# Substitutions in a nanobody, round by round

The target is a gamma-butyrobetaine hydroxylase-like N-terminal domain-containing protein from Gammaproteobacteria.

Target sequence: MNLPGNCPAPLAIRNRRNTRSLVIQWTETDAHEISWIELRGSCPCAGCRANRLRGNISLVAEDIAITAIHHMGYGVQLVFSDGHDRGIFPWVYLAKKRC

Starting nanobody, numbered sequentially along the chain: EVQLVESGGGLVQAGGSLRLFCAASGFTVSDYAIAWLRQAPGKRREWVADINSGGRTYYADSVKDRFTISRDNAKNTVSLQMNSLKPEDTAIYFCARVDTYFDDDPGEWVIEYSYWGQGTQVTVSS

Computed backbone of the complex, before any changes:
Amino acid sequence: MNLPGNCPAPLAIRNRRNTRSLVIQWTETDAHEISWIELRGSCPCAGCRANRLRGNISLVAEDIAITAIHHMGYGVQLVFSDGHDRGIFPWVYLAKKRC
Amino acid sequence: EVQLVESGGGLVQAGGSLRLFCAASGFTVSDYAIAWLRQAPGKRREWVADINSGGRTYYADSVKDRFTISRDNAKNTVSLQMNSLKPEDTAIYFCARVDTYFDDDPGEWVIEYSYWGQGTQVTVSS
Repeated sequence: MNLPGNCPAPLAIRNRRNTRSLVIQWTETDAHEISWIELRGSCPCAGCRANRLRGNISLVAEDIAITAIHHMGYGVQLVFSDGHDRGIFPWVYLAKKRC
Repeated sequence: EVQLVESGGGLVQAGGSLRLFCAASGFTVSDYAIAWLRQAPGKRREWVADINSGGRTYYADSVKDRFTISRDNAKNTVSLQMNSLKPEDTAIYFCARVDTYFDDDPGEWVIEYSYWGQGTQVTVSS
């Protein structure tokens, strides 16, 4: 879902080890859970996006983890266990990944 | 006790300006990222701008070049200068403290808006 002219702001972001996922709490009753594997595979950084646009298959390790999260105002930086730390996920990008 | 109190809202004609203030008590404003968010009637709350502990600022695309966030450490306040206001800027504006922490149970990193002000109404007439 893409809201024109709006930048949705979640109440909270939780990086959850027991489900190996990121939980985005958009409202008190509306939360979205995205697996670590999906997030790494869909990283929106310039390098990852360019690789996908060239048609290269992005292979994500089954045991990939998010080891740190950092607030970036318009989104969140996710640091991955494979050393990839260039991924800033804007709130609008995360909102679009809702099913 | 941590508190945030917004002020400076009001009614203004399109093209006009307002300055909002966020007064913080119970904590030092420069130790945290402080955000401005807004909620228009019938819409989801949206992020507007923030200033982090290091003083770096970020803005939503819809307000960039029109709004300026700043911090006064001596007064323990954050302000939002809003210029070239449009009817679509009409909303209740909130300031919030951003907390980042590790929650040992269940073992997760968390980023959340932990404390909120009551909000101040901004109404922009066409």

All structures here are model-generated, and all binding effects are predicted from them rather than measured.

## Round 1: p.Val110Ile

Val110, in the nanobody's CDR3 loop, rests against target Arg14. What happens when isoleucine adds one carbon?

Result: The variant is predicted to bind worse, so the starting design remains the baseline, the best design so far. The modelled pose is too uncertain to show why.

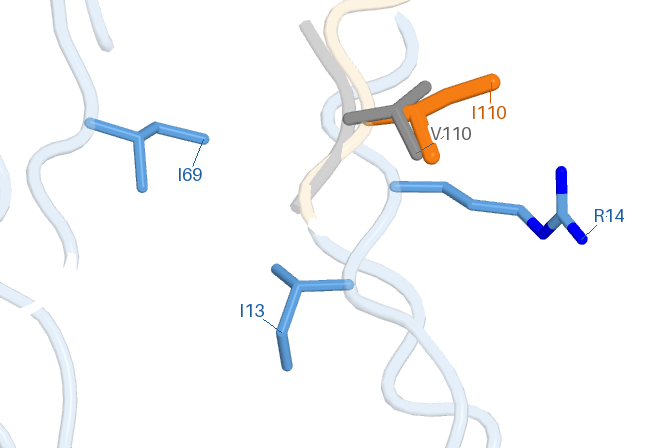
Close-up of p.Val110Ile, with the old side chain in gray, the new one in orange, and target Ile13, Arg14 and Ile69 in blue. The close-ups each come from a single predicted structure, whose polar contacts are dashed; the description keeps to bonds found in a majority of the models.

## Round 2: p.Val110Leu

Leucine branches farther from the backbone than valine does. How does it fare in place of the binder's Val110, beside target Arg14?

Result: Leucine is disfavored by the calculation. No reliable pose emerges, but two setbacks with larger hydrophobic residues suggest that size matters here.

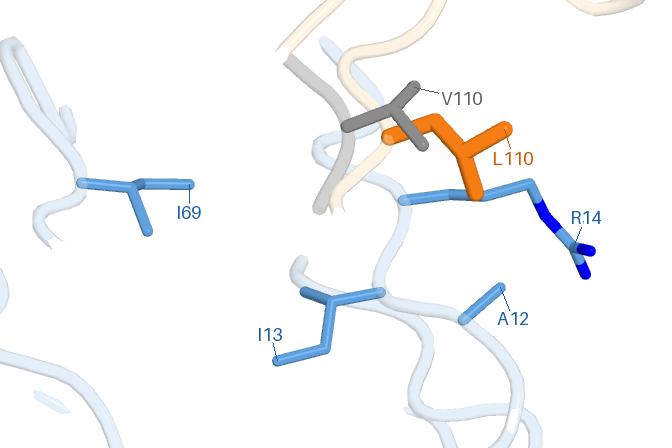
The p.Val110Leu site with target Ala12, Ile13, Arg14 and Ile69.

## Round 3: p.Tyr113Gly

Tyr113 in CDR3 lies against target Leu11, and their backbones share a hydrogen bond. What does glycine, with no side chain, do here?

Result: This design is a poorer predicted binder. Its placement is uncertain, though losing the ring plausibly removes packing and loosens the backbone.

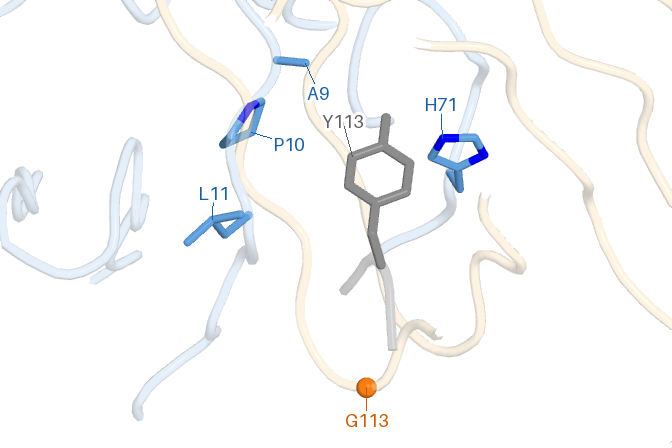
The p.Tyr113Gly variant overlaid on the baseline pose, with target Ala9, Pro10, Leu11 and His71.

## Round 4: p.Trp109Gln

Trp109 in CDR3 touches target Ile69 and makes a backbone-to-backbone hydrogen bond with target Asn15. How does the smaller, polar glutamine compare?

Result: The variant is predicted to bind far better and becomes the baseline. Gln109 keeps both contacts and adds a hydrogen bond to the backbone of Ile69. Its flexible amide probably satisfies a polar group that the rigid indole could not.

Elsewhere, binder Glu108 gains contact with target Asn15, while two salt bridges disappear: binder Glu108 to target Arg16, and binder Glu112 to target Arg14.

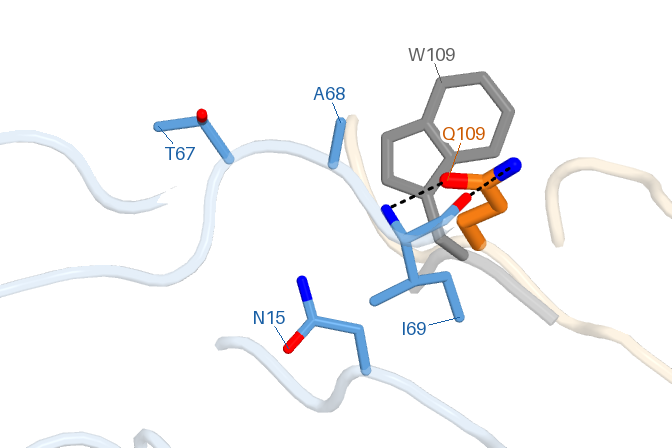
The p.Trp109Gln site with target Asn15, Thr67, Ala68 and Ile69.

## Round 5: p.Val110Glu

The binder's Val110 still leans on the positively charged target Arg14. What if it becomes a negatively charged glutamate?

Result: The substitution is computed to be strongly unfavorable, and it yields no dependable pose. Any charge attraction apparently fails to make up for losing valine's compact, nonpolar shape.

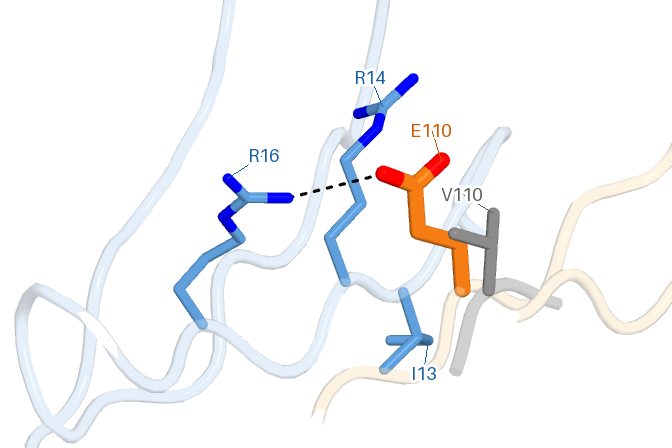
Target Ile13, Arg14 and Arg16 around p.Val110Glu.

## Round 6: p.Tyr113Phe

Phenylalanine is tyrosine without the hydroxyl. Does that group matter where binder Tyr113 meets target Leu11?

Result: The two designs are about level by the score, and the baseline keeps tyrosine. Phe113 retains the backbone bond to Leu11 and touches target Pro10 and Leu11, while binder Asp50 gains a hydrogen bond to target His71. The hydroxyl appears dispensable.

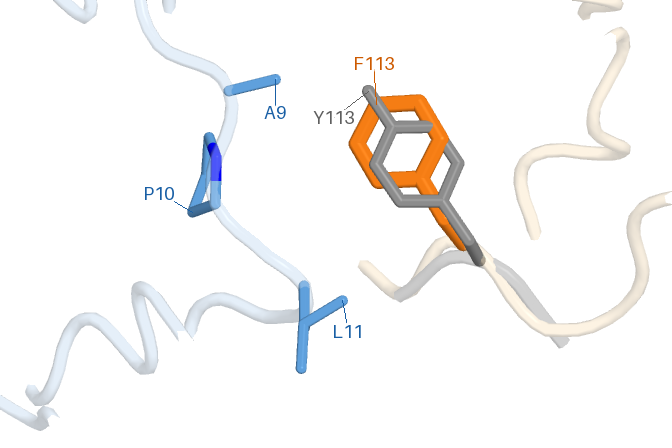
Target Ala9, Pro10 and Leu11 around p.Tyr113Phe.

## Round 7: p.Val110Arg

What follows when binder Val110, in contact with target Arg14, becomes a long, positively charged arginine itself?

Result: The design is inferior by the score. Arg110 still touches Arg14, but this brings two positive charges together. Repulsion may add to the cost of exceeding valine's size.

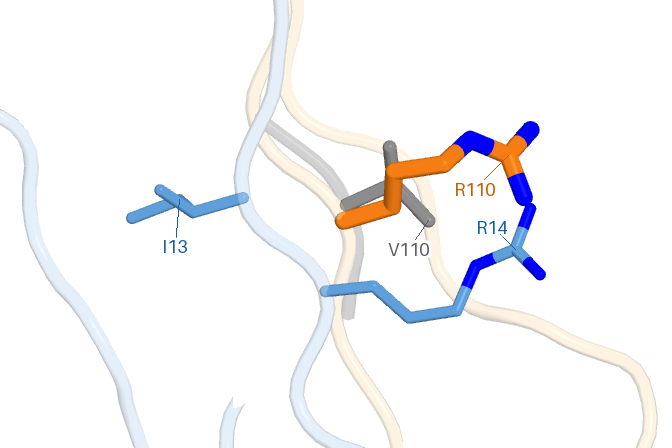
A view of p.Val110Arg with target Ile13 and Arg14.

## Round 8: p.Tyr113Arg

Binder Tyr113 holds target Leu11 through packing and a backbone hydrogen bond. How does a flexible, charged arginine serve in its place?

Result: Arginine makes a much poorer predicted binder. Its contacts cannot be assigned with confidence, but a charged group is probably a poor substitute for a ring beside leucine.

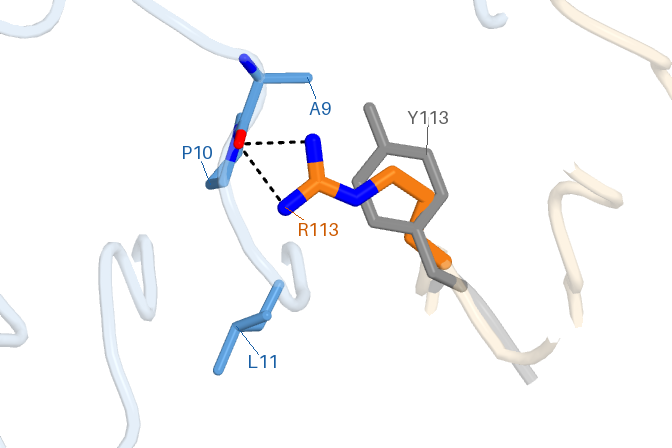
A view of p.Tyr113Arg with target Ala9, Pro10 and Leu11.

## Round 9: p.Val98Thr

Val98, at the start of CDR3, sits against target His71. What is the effect of threonine, which swaps one methyl for a hydroxyl?

Result: The calculation disfavors it. Thr98 still touches His71 but gains no hydrogen bond to the target, so the hydroxyl may be giving up water without compensation.

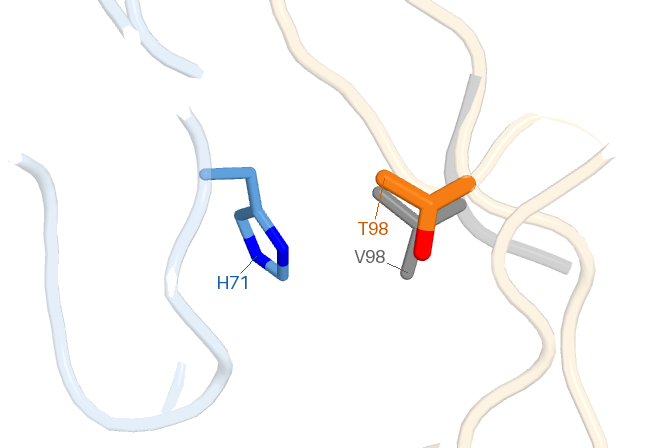
The p.Val98Thr site beside target His71.

## Round 10: p.Val110Tyr

An aromatic ring offers a broader surface than valine and takes more room. How does tyrosine do at binder position 110, where valine meets target Arg14?

Result: It is predicted to bind far worse, with no trustworthy pose. This fits the inference that the position prefers a compact residue.

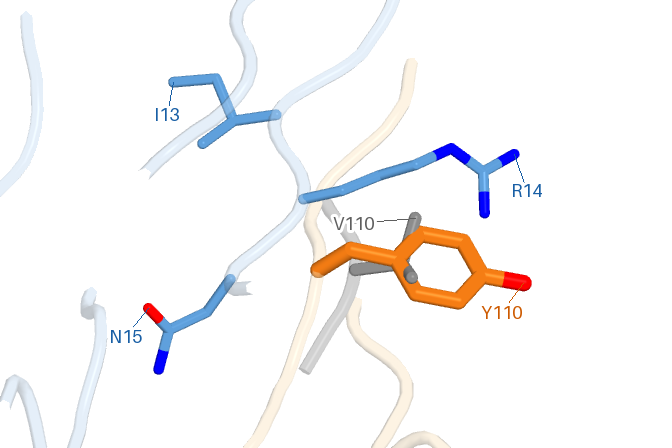
The p.Val110Tyr site with target Ile13, Arg14 and Asn15.

## Round 11: p.Ala33His

Ala33 in CDR1 only grazes target His71. What happens when a histidine ring extends its side chain?

Result: The change is strongly disfavored by the calculation. The complex is not reliably modelled, so crowding near His71 is only a possible explanation.

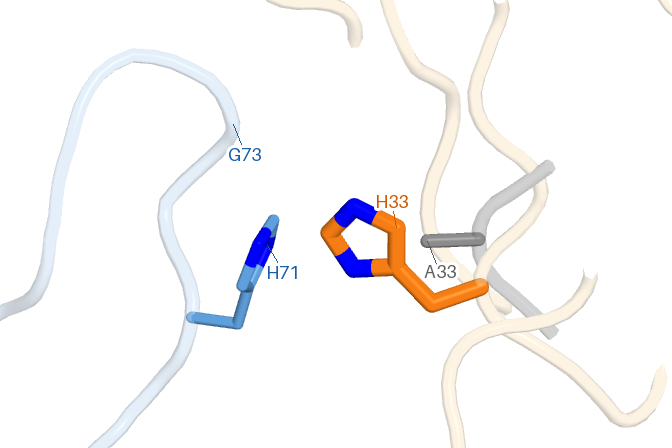
Target His71 and Gly73 around p.Ala33His.

## Round 12: p.Glu112Tyr

In the baseline, Glu112 of CDR3 contacts target Ala12 and forms no salt bridge with the target. How does a neutral, aromatic tyrosine compare?

Result: Tyrosine is far inferior by the score. The pose is unresolved, though a broad, rigid ring may fit less easily than a flexible chain.

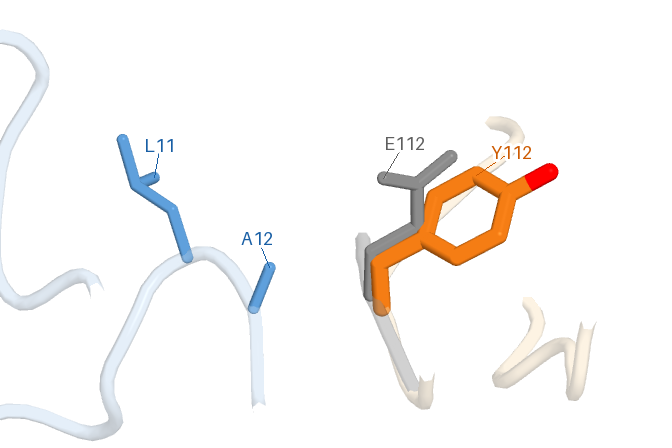
Target Leu11 and Ala12 around p.Glu112Tyr.

## Round 13: p.Tyr113Gly

Binder Tyr113 still has its packing and backbone bond with target Leu11. What does glycine do now that the baseline carries Gln109?

Result: The variant is predicted to bind much worse and again cannot be placed with confidence. The value of a ring here seems to hold in both backgrounds.

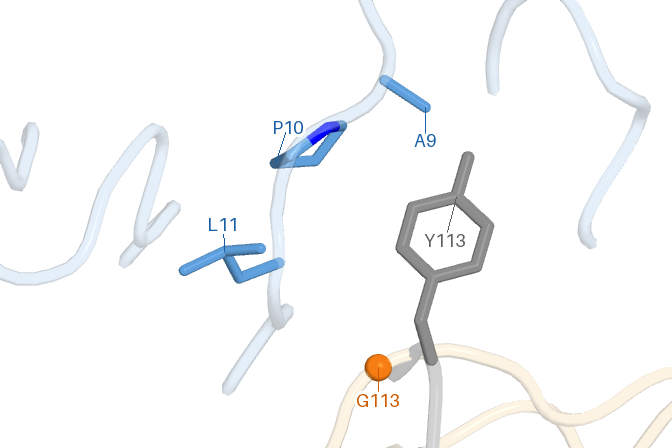
A view of p.Tyr113Gly with target Ala9, Pro10 and Leu11.

## Round 14: p.Glu112Arg

Binder Glu112 carries a negative charge and lies against target Ala12. What comes of reversing that charge with arginine?

Result: The substitution is computed to be favorable, and Arg112 joins Gln109 in the baseline. It keeps the Ala12 contact and sits near target Arg14, where like charges would ordinarily repel. These contacts do not explain the gain.

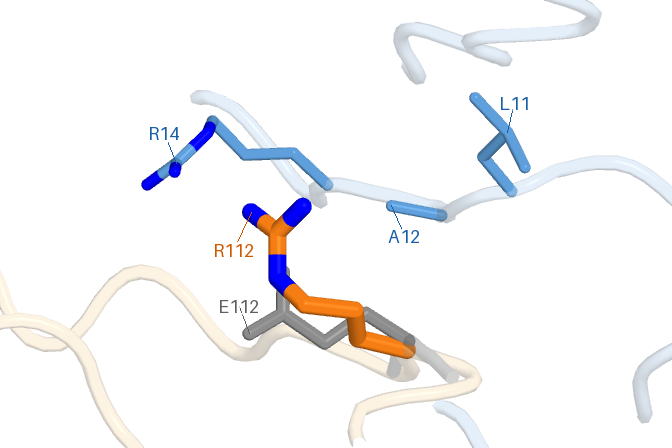
The p.Glu112Arg site with target Leu11, Ala12 and Arg14.

## Round 15: p.Gln109Trp

Binder Gln109 hydrogen-bonds to the backbones of target Asn15 and Ile69, and also rests on Ile69. With Arg112 present, how does a return to tryptophan fare?

Result: The reversion is a far poorer predicted binder, so glutamine stays. Trp109 keeps the Asn15 bond and the Ile69 packing but loses the hydrogen bond to Ile69.

Binder Glu108 regains its salt bridge to target Arg16, while binder Asp103 loses one to target Arg14 and binder Tyr58 loses touch with target Gly73. Despite these shifts, the swap in both directions points to the Ile69 hydrogen bond as glutamine's likely advantage.

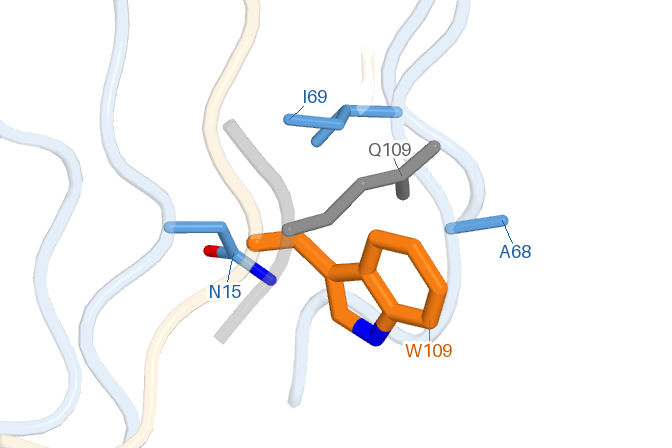
Target Asn15, Ala68 and Ile69 around p.Gln109Trp.

## Round 16: p.Tyr58Phe

Tyr58 in CDR2 lies across target Met72, Gly73 and Tyr74. What does removing its hydroxyl do?

Result: Predicted binding is essentially unchanged, and the baseline retains tyrosine. Phe58 touches only Tyr74, which suggests that the other two contacts contribute little.

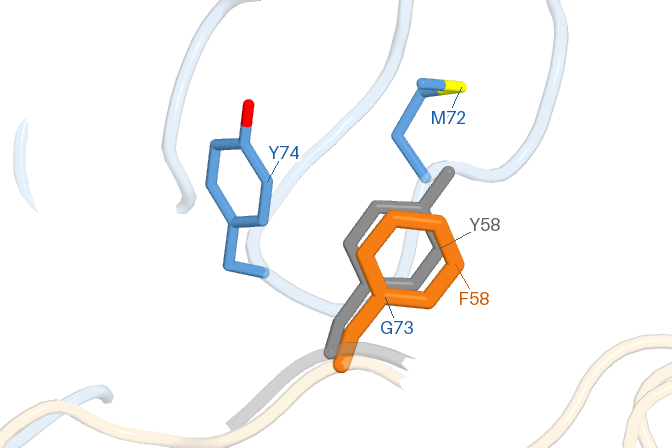
A view of p.Tyr58Phe with target Met72, Gly73 and Tyr74.

## Round 17: p.Tyr113Trp

In this baseline, binder Tyr113 touches target Ala9, Pro10 and Leu11 and keeps its backbone bond to Leu11. How does tryptophan's larger double ring compare?

Result: Tryptophan is favored by the calculation and enters the baseline. Trp113 preserves the backbone bond and the Pro10 and Leu11 contacts. It gives up Ala9 but reaches target Ala12, Ile13, His71 and Trp91, while binder Ile111 loses contact with target His70. The indole probably fills this largely nonpolar site more completely.

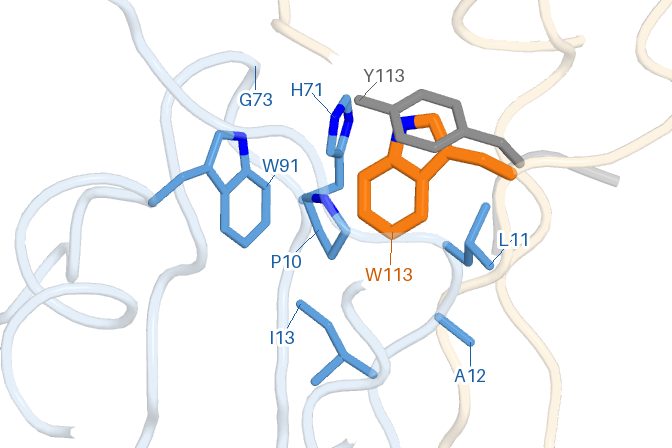
The p.Tyr113Trp site with target Pro10, Leu11, Ala12, Ile13, His71 and Trp91.

## The final design

The best design carries p.Trp109Gln, p.Glu112Arg and p.Tyr113Trp, all in CDR3. It is predicted to bind far better than the starting nanobody, and its interface is modelled with confidence.

Final sequence: EVQLVESGGGLVQAGGSLRLFCAASGFTVSDYAIAWLRQAPGKRREWVADINSGGRTYYADSVKDRFTISRDNAKNTVSLQMNSLKPEDTAIYFCARVDTYFDDDPGEQVIRWSYWGQGTQVTVSS

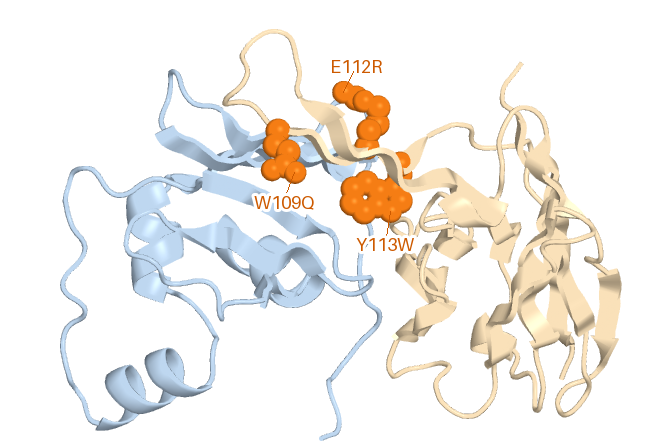
The whole final complex, with the target in pale blue, the binder in pale orange and the side chains that differ from the start as orange spheres.

## What this target wants from a binder

The predictions favor a CDR3 that runs alongside a target strand, with binder residues 109, 111 and 113 making backbone hydrogen bonds to target Asn15, Ile13 and Leu11, respectively. Binder Asp103 and Asp105 add salt bridges to target Arg14 and Arg17, and framework Arg45 and Trp47 bond to the backbone of target Ala9 and Cys7, though no round tests those four binder residues.

Among side chains, the calculation favors glutamine at binder position 109, where it reaches the backbone of target Ile69, and an aromatic ring at 113, with tryptophan the best of those tried. It prefers compact, nonpolar valine at 110 and 98. Arginine leads at 112 for unclear reasons, and either tyrosine or phenylalanine serves at 58.

The predictions argue against larger residues at 110, glycine or arginine at 113, tryptophan at 109, tyrosine at 112, threonine at 98 and histidine at 33. Charge alone is a poor guide near target Arg14: an opposite charge is disfavored at binder position 110, while a like charge is favored at 112.